The target was a ribbon-helix-helix protein of the CopG family from Xenorhabdus.

Target sequence: MTQDKHVRRSRLPRGMASKNPVMMRLSDDEYEELNVIAIRESRSMSSMARIIYLNAVKIALDGHVRCSNLPRRDRSKNKLVAMRLSNVELAELYLIAEREDRPISNMARILYLSSVENFR

Starting nanobody, numbered sequentially along the chain: EVQLVESGGGLVQAGESLRLSCAASGSLGEIDAMGWYRQPPGKQREGVAAILLESLLLYAESVKGRFAISKANAKNTVYLQMNSLRPEDTAVYYCKVEDEDNNYWGQGTQVTVSS

Predicted structure:
Amino acid sequence: MTQDKHVRRSRLPRGMASKNPVMMRLSDDEYEELNVIAIRESRSMSSMARIIYLNAVKIALDGHVRCSNLPRRDRSKNKLVAMRLSNVELAELYLIAEREDRPISNMARILYLSSVENFR
Amino acid sequence: EVQLVESGGGLVQAGESLRLSCAASGSLGEIDAMGWYRQPPGKQREGVAAILLESLLLYAESVKGRFAISKANAKNTVYLQMNSLRPEDTAVYYCKVEDEDNNYWGQGTQVTVSS
């Protein structure tokens, strides 16, 4: 699927103001790190997570995602962070996730983690 | 464990329609995406249609306006309505369902469109 695959069923809706909440699970330490960065940057945790994530997407669209063998889940211990992505951003996440053979929430976490070091 | 059961494939003539079904069962978490992929003879598997987060629909350019993806609200079942079929739509069609942790694939169903 190419970049022109998003929002195919109909013409692009005018109601694009609705954003898609993409959830990712962070460990307690990862969550606290995000909180520290968000406070420093005077942003909400969701807004800061999105910025860090989008920085990774810019690199990943060149086809060079630094994948890691991170655990896929630990639902009982992980903290949830939501990132509100536009339809275009969600479609881009899906394309990257499909290429990497990963679920979209898992891919979002990997992309976020690959970029967070640049914001420390 | 999770199982995907695909049905609805077959042999049809160009211009006809088919409806594929894929029913997911077992220990699924919250479903983040459902979709259809196809592998034409001698080619790599390619995406056909997807539903993301129960709201965003994506289609391959080659199927826009002819194919429609939908889901059954009460079941973990995804459909692909394929109208105005062409010989180039001949492929093995695979269902994919994603929860937070895993991708699950069906075994595939053959669709053959003769001229």

The structures and binding effects described here, however plausible, were computed rather than measured.

The first mutant changed binder Gly29 to Asp, Asp32 to Leu and Leu53 to Phe. Gly29 had no steady contact, Asp32 in CDR1 touched target Ile104 and hydrogen-bonded to Ser105, and Leu53 in CDR2 lay against target Asn20, Leu90 and Ile104. Predictions placed the mutant far below the starting design. No reliable pose emerged, leaving the cause unclear, although leucine could not have kept the side-chain hydrogen bond.

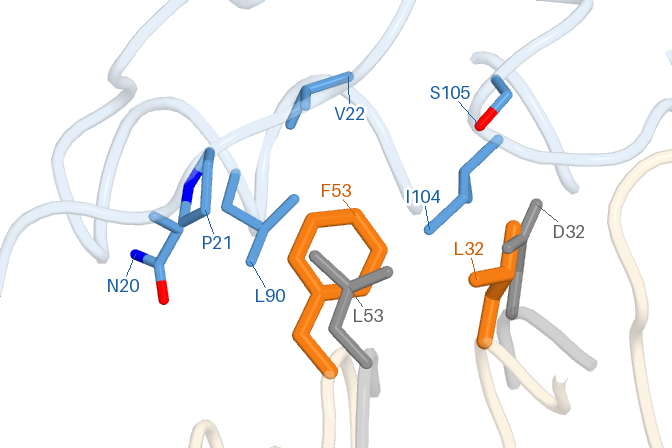
Leu53 to Phe and Asp32 to Leu near target Leu90, Ile104 and Ser105, with old side chains gray, new ones orange and target residues blue. Each close-up shows one of several predicted models, with close polar atoms joined by dashes; the description keeps to bonds found in a majority of the models.

The next mutant combined Asp32 to Phe, Tyr59 to Glu and Asp99 to Trp. Asp32 bonded to target Ser105, Tyr59 had no steady contact, and Asp99 grazed target Pro103. Predicted binding got worse. Phe32 only brushed Ser105, the other new residues found no partner, and the pose shifted, breaking binder Glu100's salt bridge to target Arg25. A bulky ring may have suited the polar Ser105 site poorly.

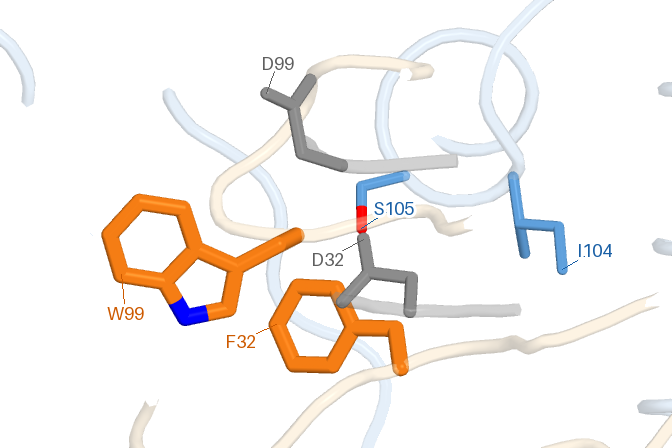
Asp32 to Phe and Asp99 to Trp, with target Ile104 and Ser105.

Binder Leu58, which rested on target Tyr94 from CDR2, was changed alone to Thr. The mutation appeared highly detrimental to predicted binding. The complex could no longer be modelled with confidence. Threonine, being shorter and more polar, probably could not replace leucine's hydrophobic cover of the ring.

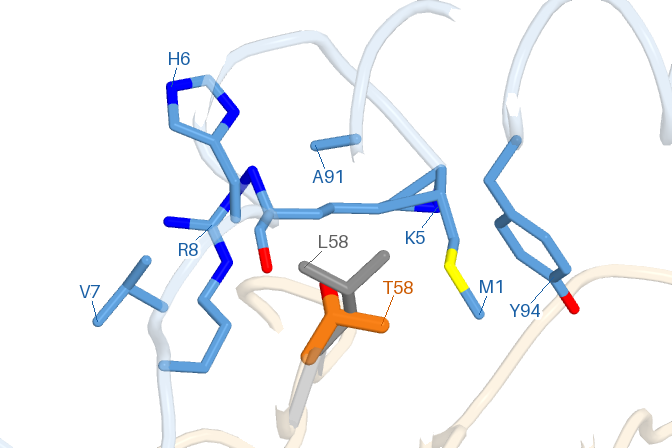
Leu58 to Thr, laid onto the earlier design's pose, near target Ala91 and Tyr94.

Leu52 to Val, Ser55 to Arg and Asp101 to Phe were made together in the binder. Leu52 contacted target Leu90 and Tyr94, Ser55 grazed Asn20, and Asp101 formed salt bridges with Arg73 and Arg75. This variant was expected to bind more tightly and became the best design so far. Val52 kept both contacts, Arg55 reached the backbone of target Lys19, and Phe101 brushed Arg25 and Pro103. The new hydrogen bond may have helped, but no mutation was tested alone.

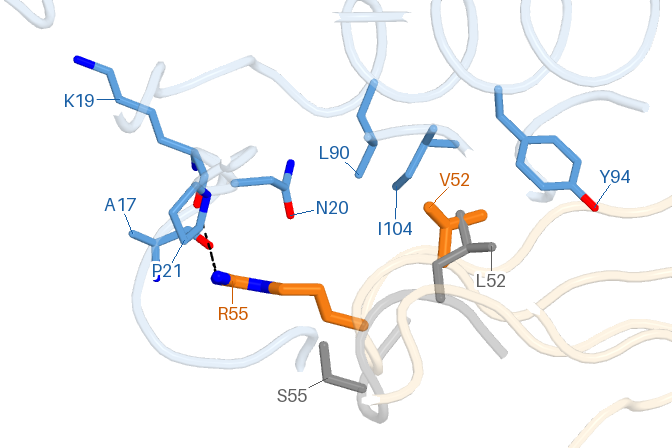
Leu52 to Val and Ser55 to Arg, with target Lys19, Asn20, Leu90 and Tyr94.

Another mutant carried Ala50 to Val, Leu58 to Arg and Asn102 to Asp. Ala50 and Leu58 both lay on target Tyr94, while Asn102 grazed Pro103. It was predicted to lose much of its affinity. Val50 retained its contact and Asp102 paired with target Arg72, but Arg58 only skimmed Tyr94 and the pose moved. Given the threonine result, losing Leu58 was the likeliest cause.

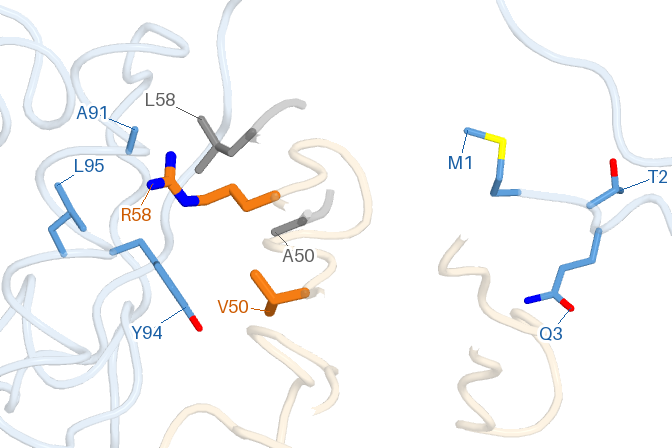
Leu58 to Arg and Ala50 to Val, with target Ala91, Tyr94 and Leu95.

Binder Asp32, the partner of target Ile104 and Ser105, was next lengthened to Glu. Predictions put this mutant above the best design so far, and it was carried forward. Glu32 kept the old contacts and added hydrogen bonds to the backbone of both residues, while binder Leu58 gained contact with target Met1 to Gln3. The extra methylene probably brought the carboxylate within reach of the backbone amides.

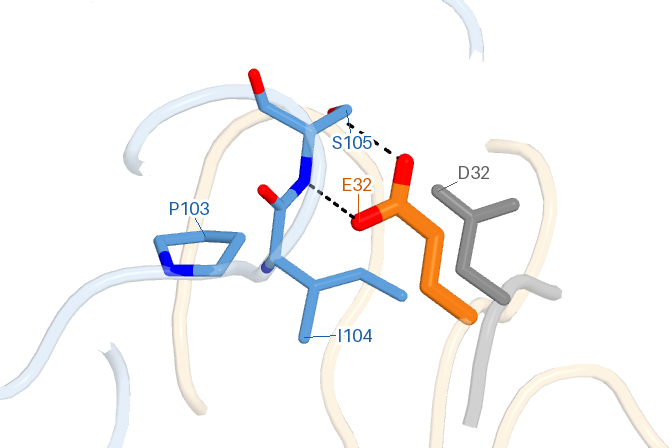
Asp32 to Glu, with target Pro103, Ile104 and Ser105.

In CDR3, Asp99, which grazed target Pro103, was changed to Gln. Modelled binding stayed about where it was, and Asp99 was retained. Gln99 touched Pro103 just as lightly, suggesting that this peripheral position did not need its charge.

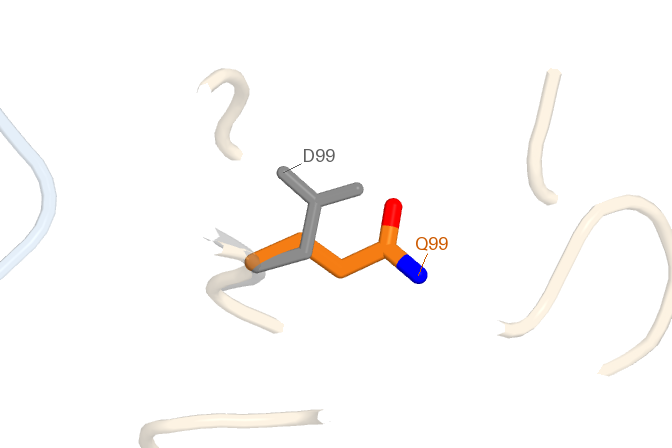
Asp99 to Gln, with no target residue close enough to be drawn.

Glu30 in CDR1, which had no steady partner, was changed to Arg. The charge reversal appeared inconsequential for predicted binding and was not kept. Arg30 only brushed target Met23, a neighbor offering no complementary charge.

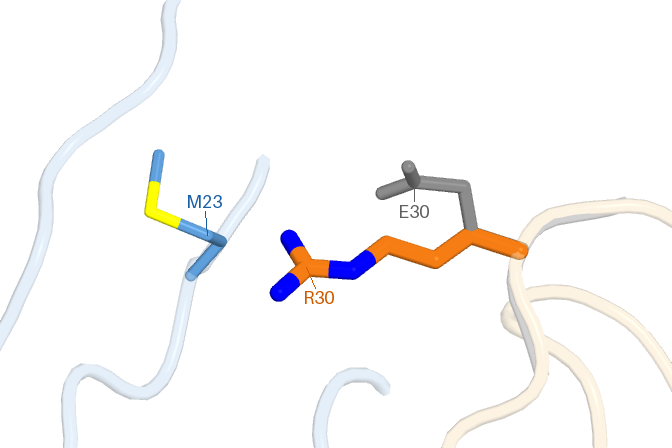
Glu30 to Arg, with target Met23.

Gly29 to Ser, Ala33 to Val and Val52 to Leu were then combined. Gly29 lacked steady contacts, Ala33 grazed target Tyr94, and Val52 touched Leu90 and Tyr94. The variant was expected to bind about as well as the best design so far, which stood. Ser29 remained free, Leu52 kept the same partners, and Val33 met target Ile104, while binder Glu32 lost its bond to that residue's backbone. Position 52 seemed to accept either aliphatic side chain.

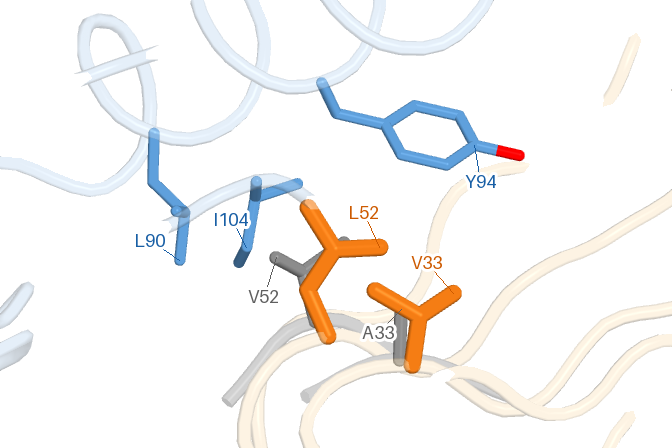
Val52 to Leu and Ala33 to Val, with target Leu90, Tyr94 and Ile104.

The following mutant changed binder Leu56 to Met, Leu58 to Tyr and Glu98 to Tyr. Leu56 contacted target Gln3, Asn87, Leu90 and Ala91, Leu58 contacted Met1 to Gln3 and Tyr94, and Glu98 grazed Tyr94 and Arg102 to Ile104. A large loss of affinity was predicted. Tyr98 hydrogen-bonded to target Glu98, but Met56 and Tyr58, though still on the helix, both lost the target's N-terminus. The leucines may have fitted better between these two surfaces.

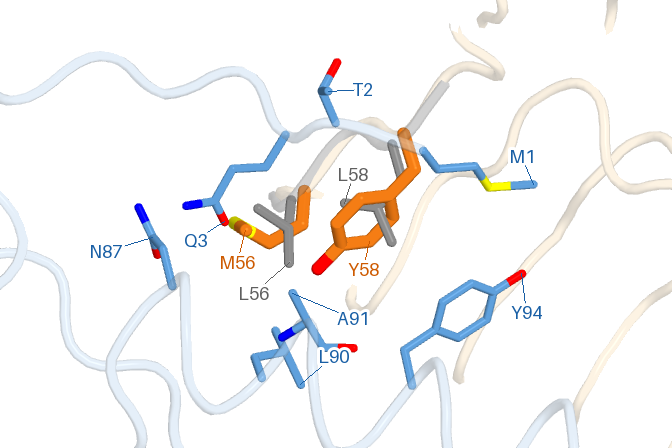
Leu58 to Tyr and Leu56 to Met, with target Met1 to Gln3, Asn87, Leu90, Ala91 and Tyr94.

Binder Asn103 in CDR3, hydrogen-bonded to target Asp101, was changed to Arg. Predictions placed the mutant level with the best design so far, and it was set aside. Arg103 formed salt bridges with target Glu98 and Asp101 and lay along Arg102 and Pro103. Binder Glu32 meanwhile lost its bond to the target Ile104 backbone, which may have offset the gain.

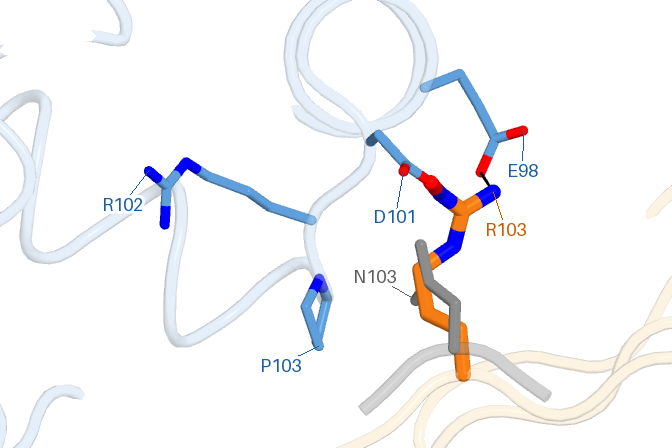
Asn103 to Arg, with target Glu98, Asp101, Arg102 and Pro103.

Asn103 to Arg was then combined with Ala33 to Thr and Glu98 to Asp. Asn103 bonded to target Asp101, while binder Ala33 and Glu98 made only glancing contacts, including with target Tyr94. Computed binding improved, and all three mutations were carried forward. Arg103 formed the same salt bridges, Thr33 settled against Tyr94, and binder Glu32 kept its backbone bonds. Because arginine alone had been neutral, the gain probably required at least one companion mutation. Binder Asp98 sat near the like-charged target Glu98, so its contacts suggested no benefit.

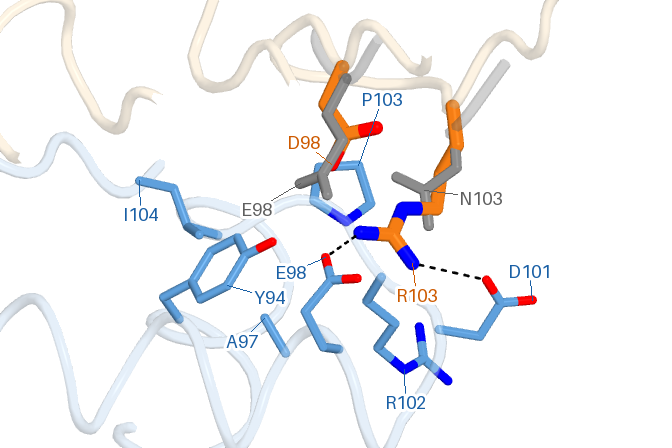
Asn103 to Arg and Glu98 to Asp, with target Tyr94, Glu98, Asp101 and Pro103.

Glu32 to Asn, Leu58 to Asn and Asp99 to Trp followed. Glu32 bonded to target Ile104 and Ser105, Leu58 touched Gln3 and Tyr94, and Asp99 grazed Pro103. The combination appeared strongly detrimental to predicted binding. Asn32 lost the backbone bonds, Asn58 kept only Tyr94, and Trp99 found no partner. Binder Thr33 and Tyr37 also lost hold of Tyr94. Shortening the side chains at both 32 and 58 plausibly loosened the interface.

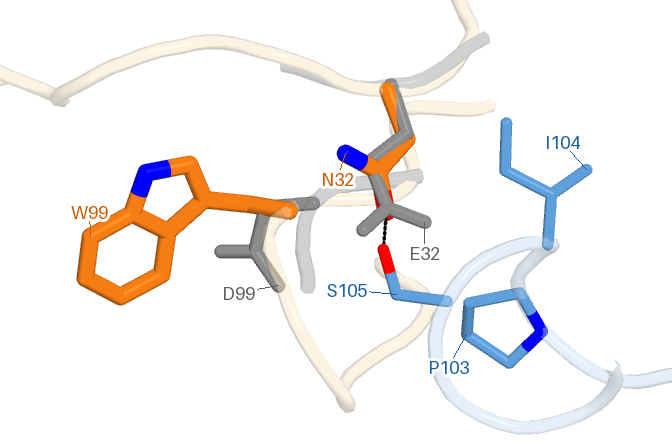
Glu32 to Asn and Asp99 to Trp, with target Pro103, Ile104 and Ser105.

Binder Arg103, which bridged target Glu98 and Asp101, was changed alone to Tyr. This variant was expected to bind less tightly than the best design so far. Tyr103 touched and hydrogen-bonded to Asp101 but lost both salt bridges and the contacts with target Arg102 and Pro103. In this background, the acidic patch seemed to prefer a flexible cation to a neutral ring.

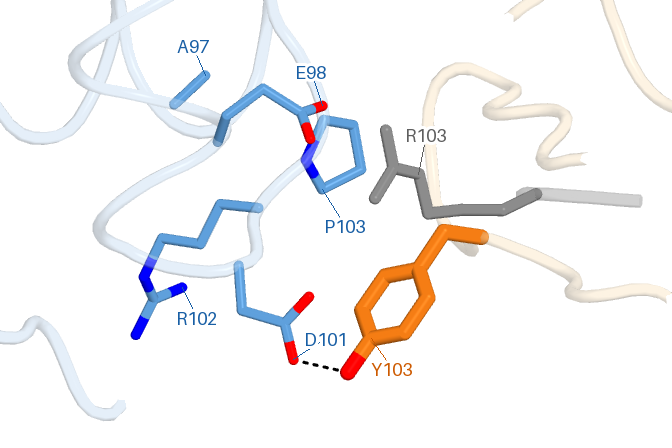
Arg103 to Tyr, with target Glu98, Asp101, Arg102 and Pro103.

A further mutant carried Glu32 to Leu, Leu53 to Phe and Tyr59 to Leu. Glu32 bonded to target Ile104 and Ser105, Leu53 touched Leu90 and Ile104, and Tyr59 now bonded to Thr2 through its backbone and rested on Asp4. It was predicted to lose affinity. Phe53 added target Val22 and Leu59 kept most of the old contacts, but Leu32 retained only its packing against Ile104. The missing hydrogen bonds at position 32 were the most likely cause.

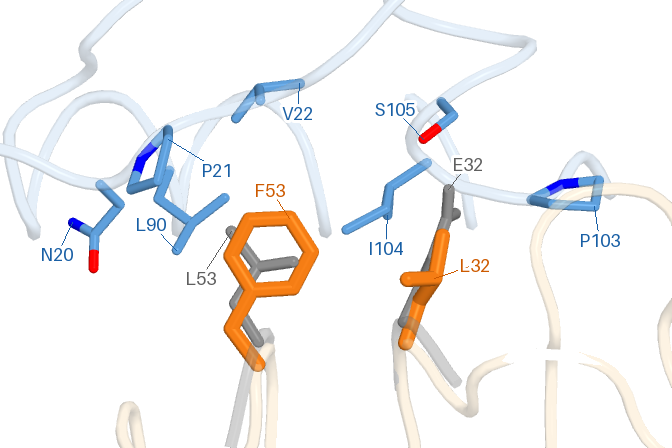
Leu53 to Phe and Glu32 to Leu, with target Val22, Leu90, Ile104 and Ser105.

Binder Asn102, in light contact with target Pro103, was changed alone to Asp. Predicted binding stayed essentially unchanged, and the mutation was dropped. Asp102 likewise only grazed Pro103, its new charge apparently finding no steady partner.

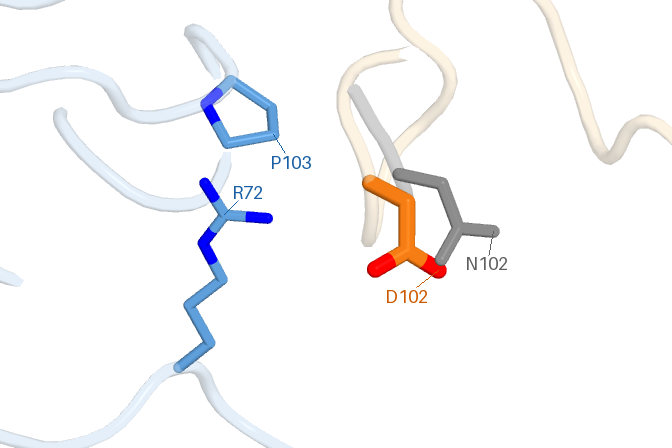
Asn102 to Asp, with target Arg72 and Pro103.

Asn102 to Asp was also combined with Glu30 to Arg and Ile31 to Val. Asn102 grazed target Pro103, and neither CDR1 residue had a steady contact. These mutations appeared inconsequential for modelled binding and were not kept. Asp102 formed a salt bridge with target Arg73, Arg30 brushed Met23 and Ser105, and Val31 remained free. The peripheral ion pair may have added little, or been offset by contacts lost with target Thr2, Asp4 and Arg25.

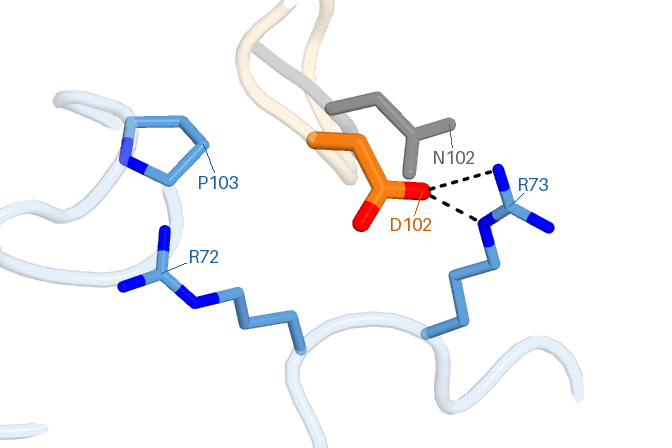
Asn102 to Asp, with target Arg72, Arg73 and Pro103.

The best design overall carried Asp32 to Glu, Ala33 to Thr, Leu52 to Val, Ser55 to Arg, Glu98 to Asp, Asp101 to Phe and Asn103 to Arg. It was predicted to bind far better than the starting nanobody, with a confidently modelled interface.

Final sequence: EVQLVESGGGLVQAGESLRLSCAASGSLGEIETMGWYRQPPGKQREGVAAIVLERLLLYAESVKGRFAISKANAKNTVYLQMNSLRPEDTAVYYCKVDDEFNRYWGQGTQVTVSS

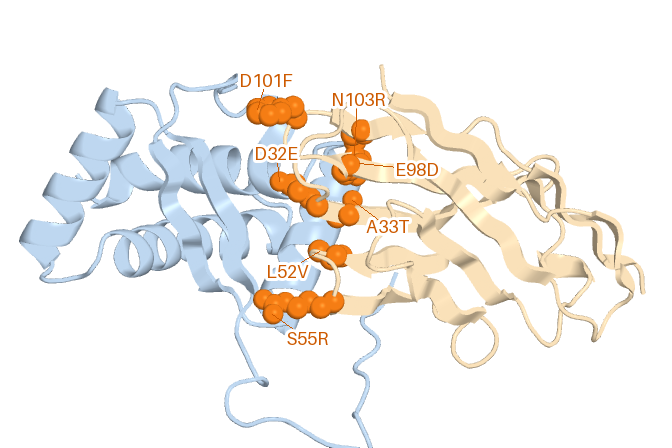
The final complex, with the target pale blue, the binder pale orange and side chains that differ from the start as orange spheres.

Overall, the predictions favored aliphatic cover of target Leu90, Ala91 and Tyr94, supplied by binder Ala50, Val or Leu at 52, Leu53, Leu56 and especially Leu58. Binder Thr33 and Tyr37 also engaged Tyr94, while Leu57 and Tyr59 made backbone bonds to the target's N-terminus. Around this core, the predictions favored glutamate at binder position 32, long enough to reach the backbone of target Ile104 and Ser105. Arginine at 103 suited target Glu98 and Asp101, though only in company did it bring a gain, as did Arg55 beside target Lys19.

The changes to avoid were replacing Leu58, since every such mutant fared far worse, placing a hydrophobic or shorter neutral residue at 32, and exchanging Arg103 for tyrosine. Altering charge at the peripheral binder positions 30, 99 and 102 brought no predicted benefit.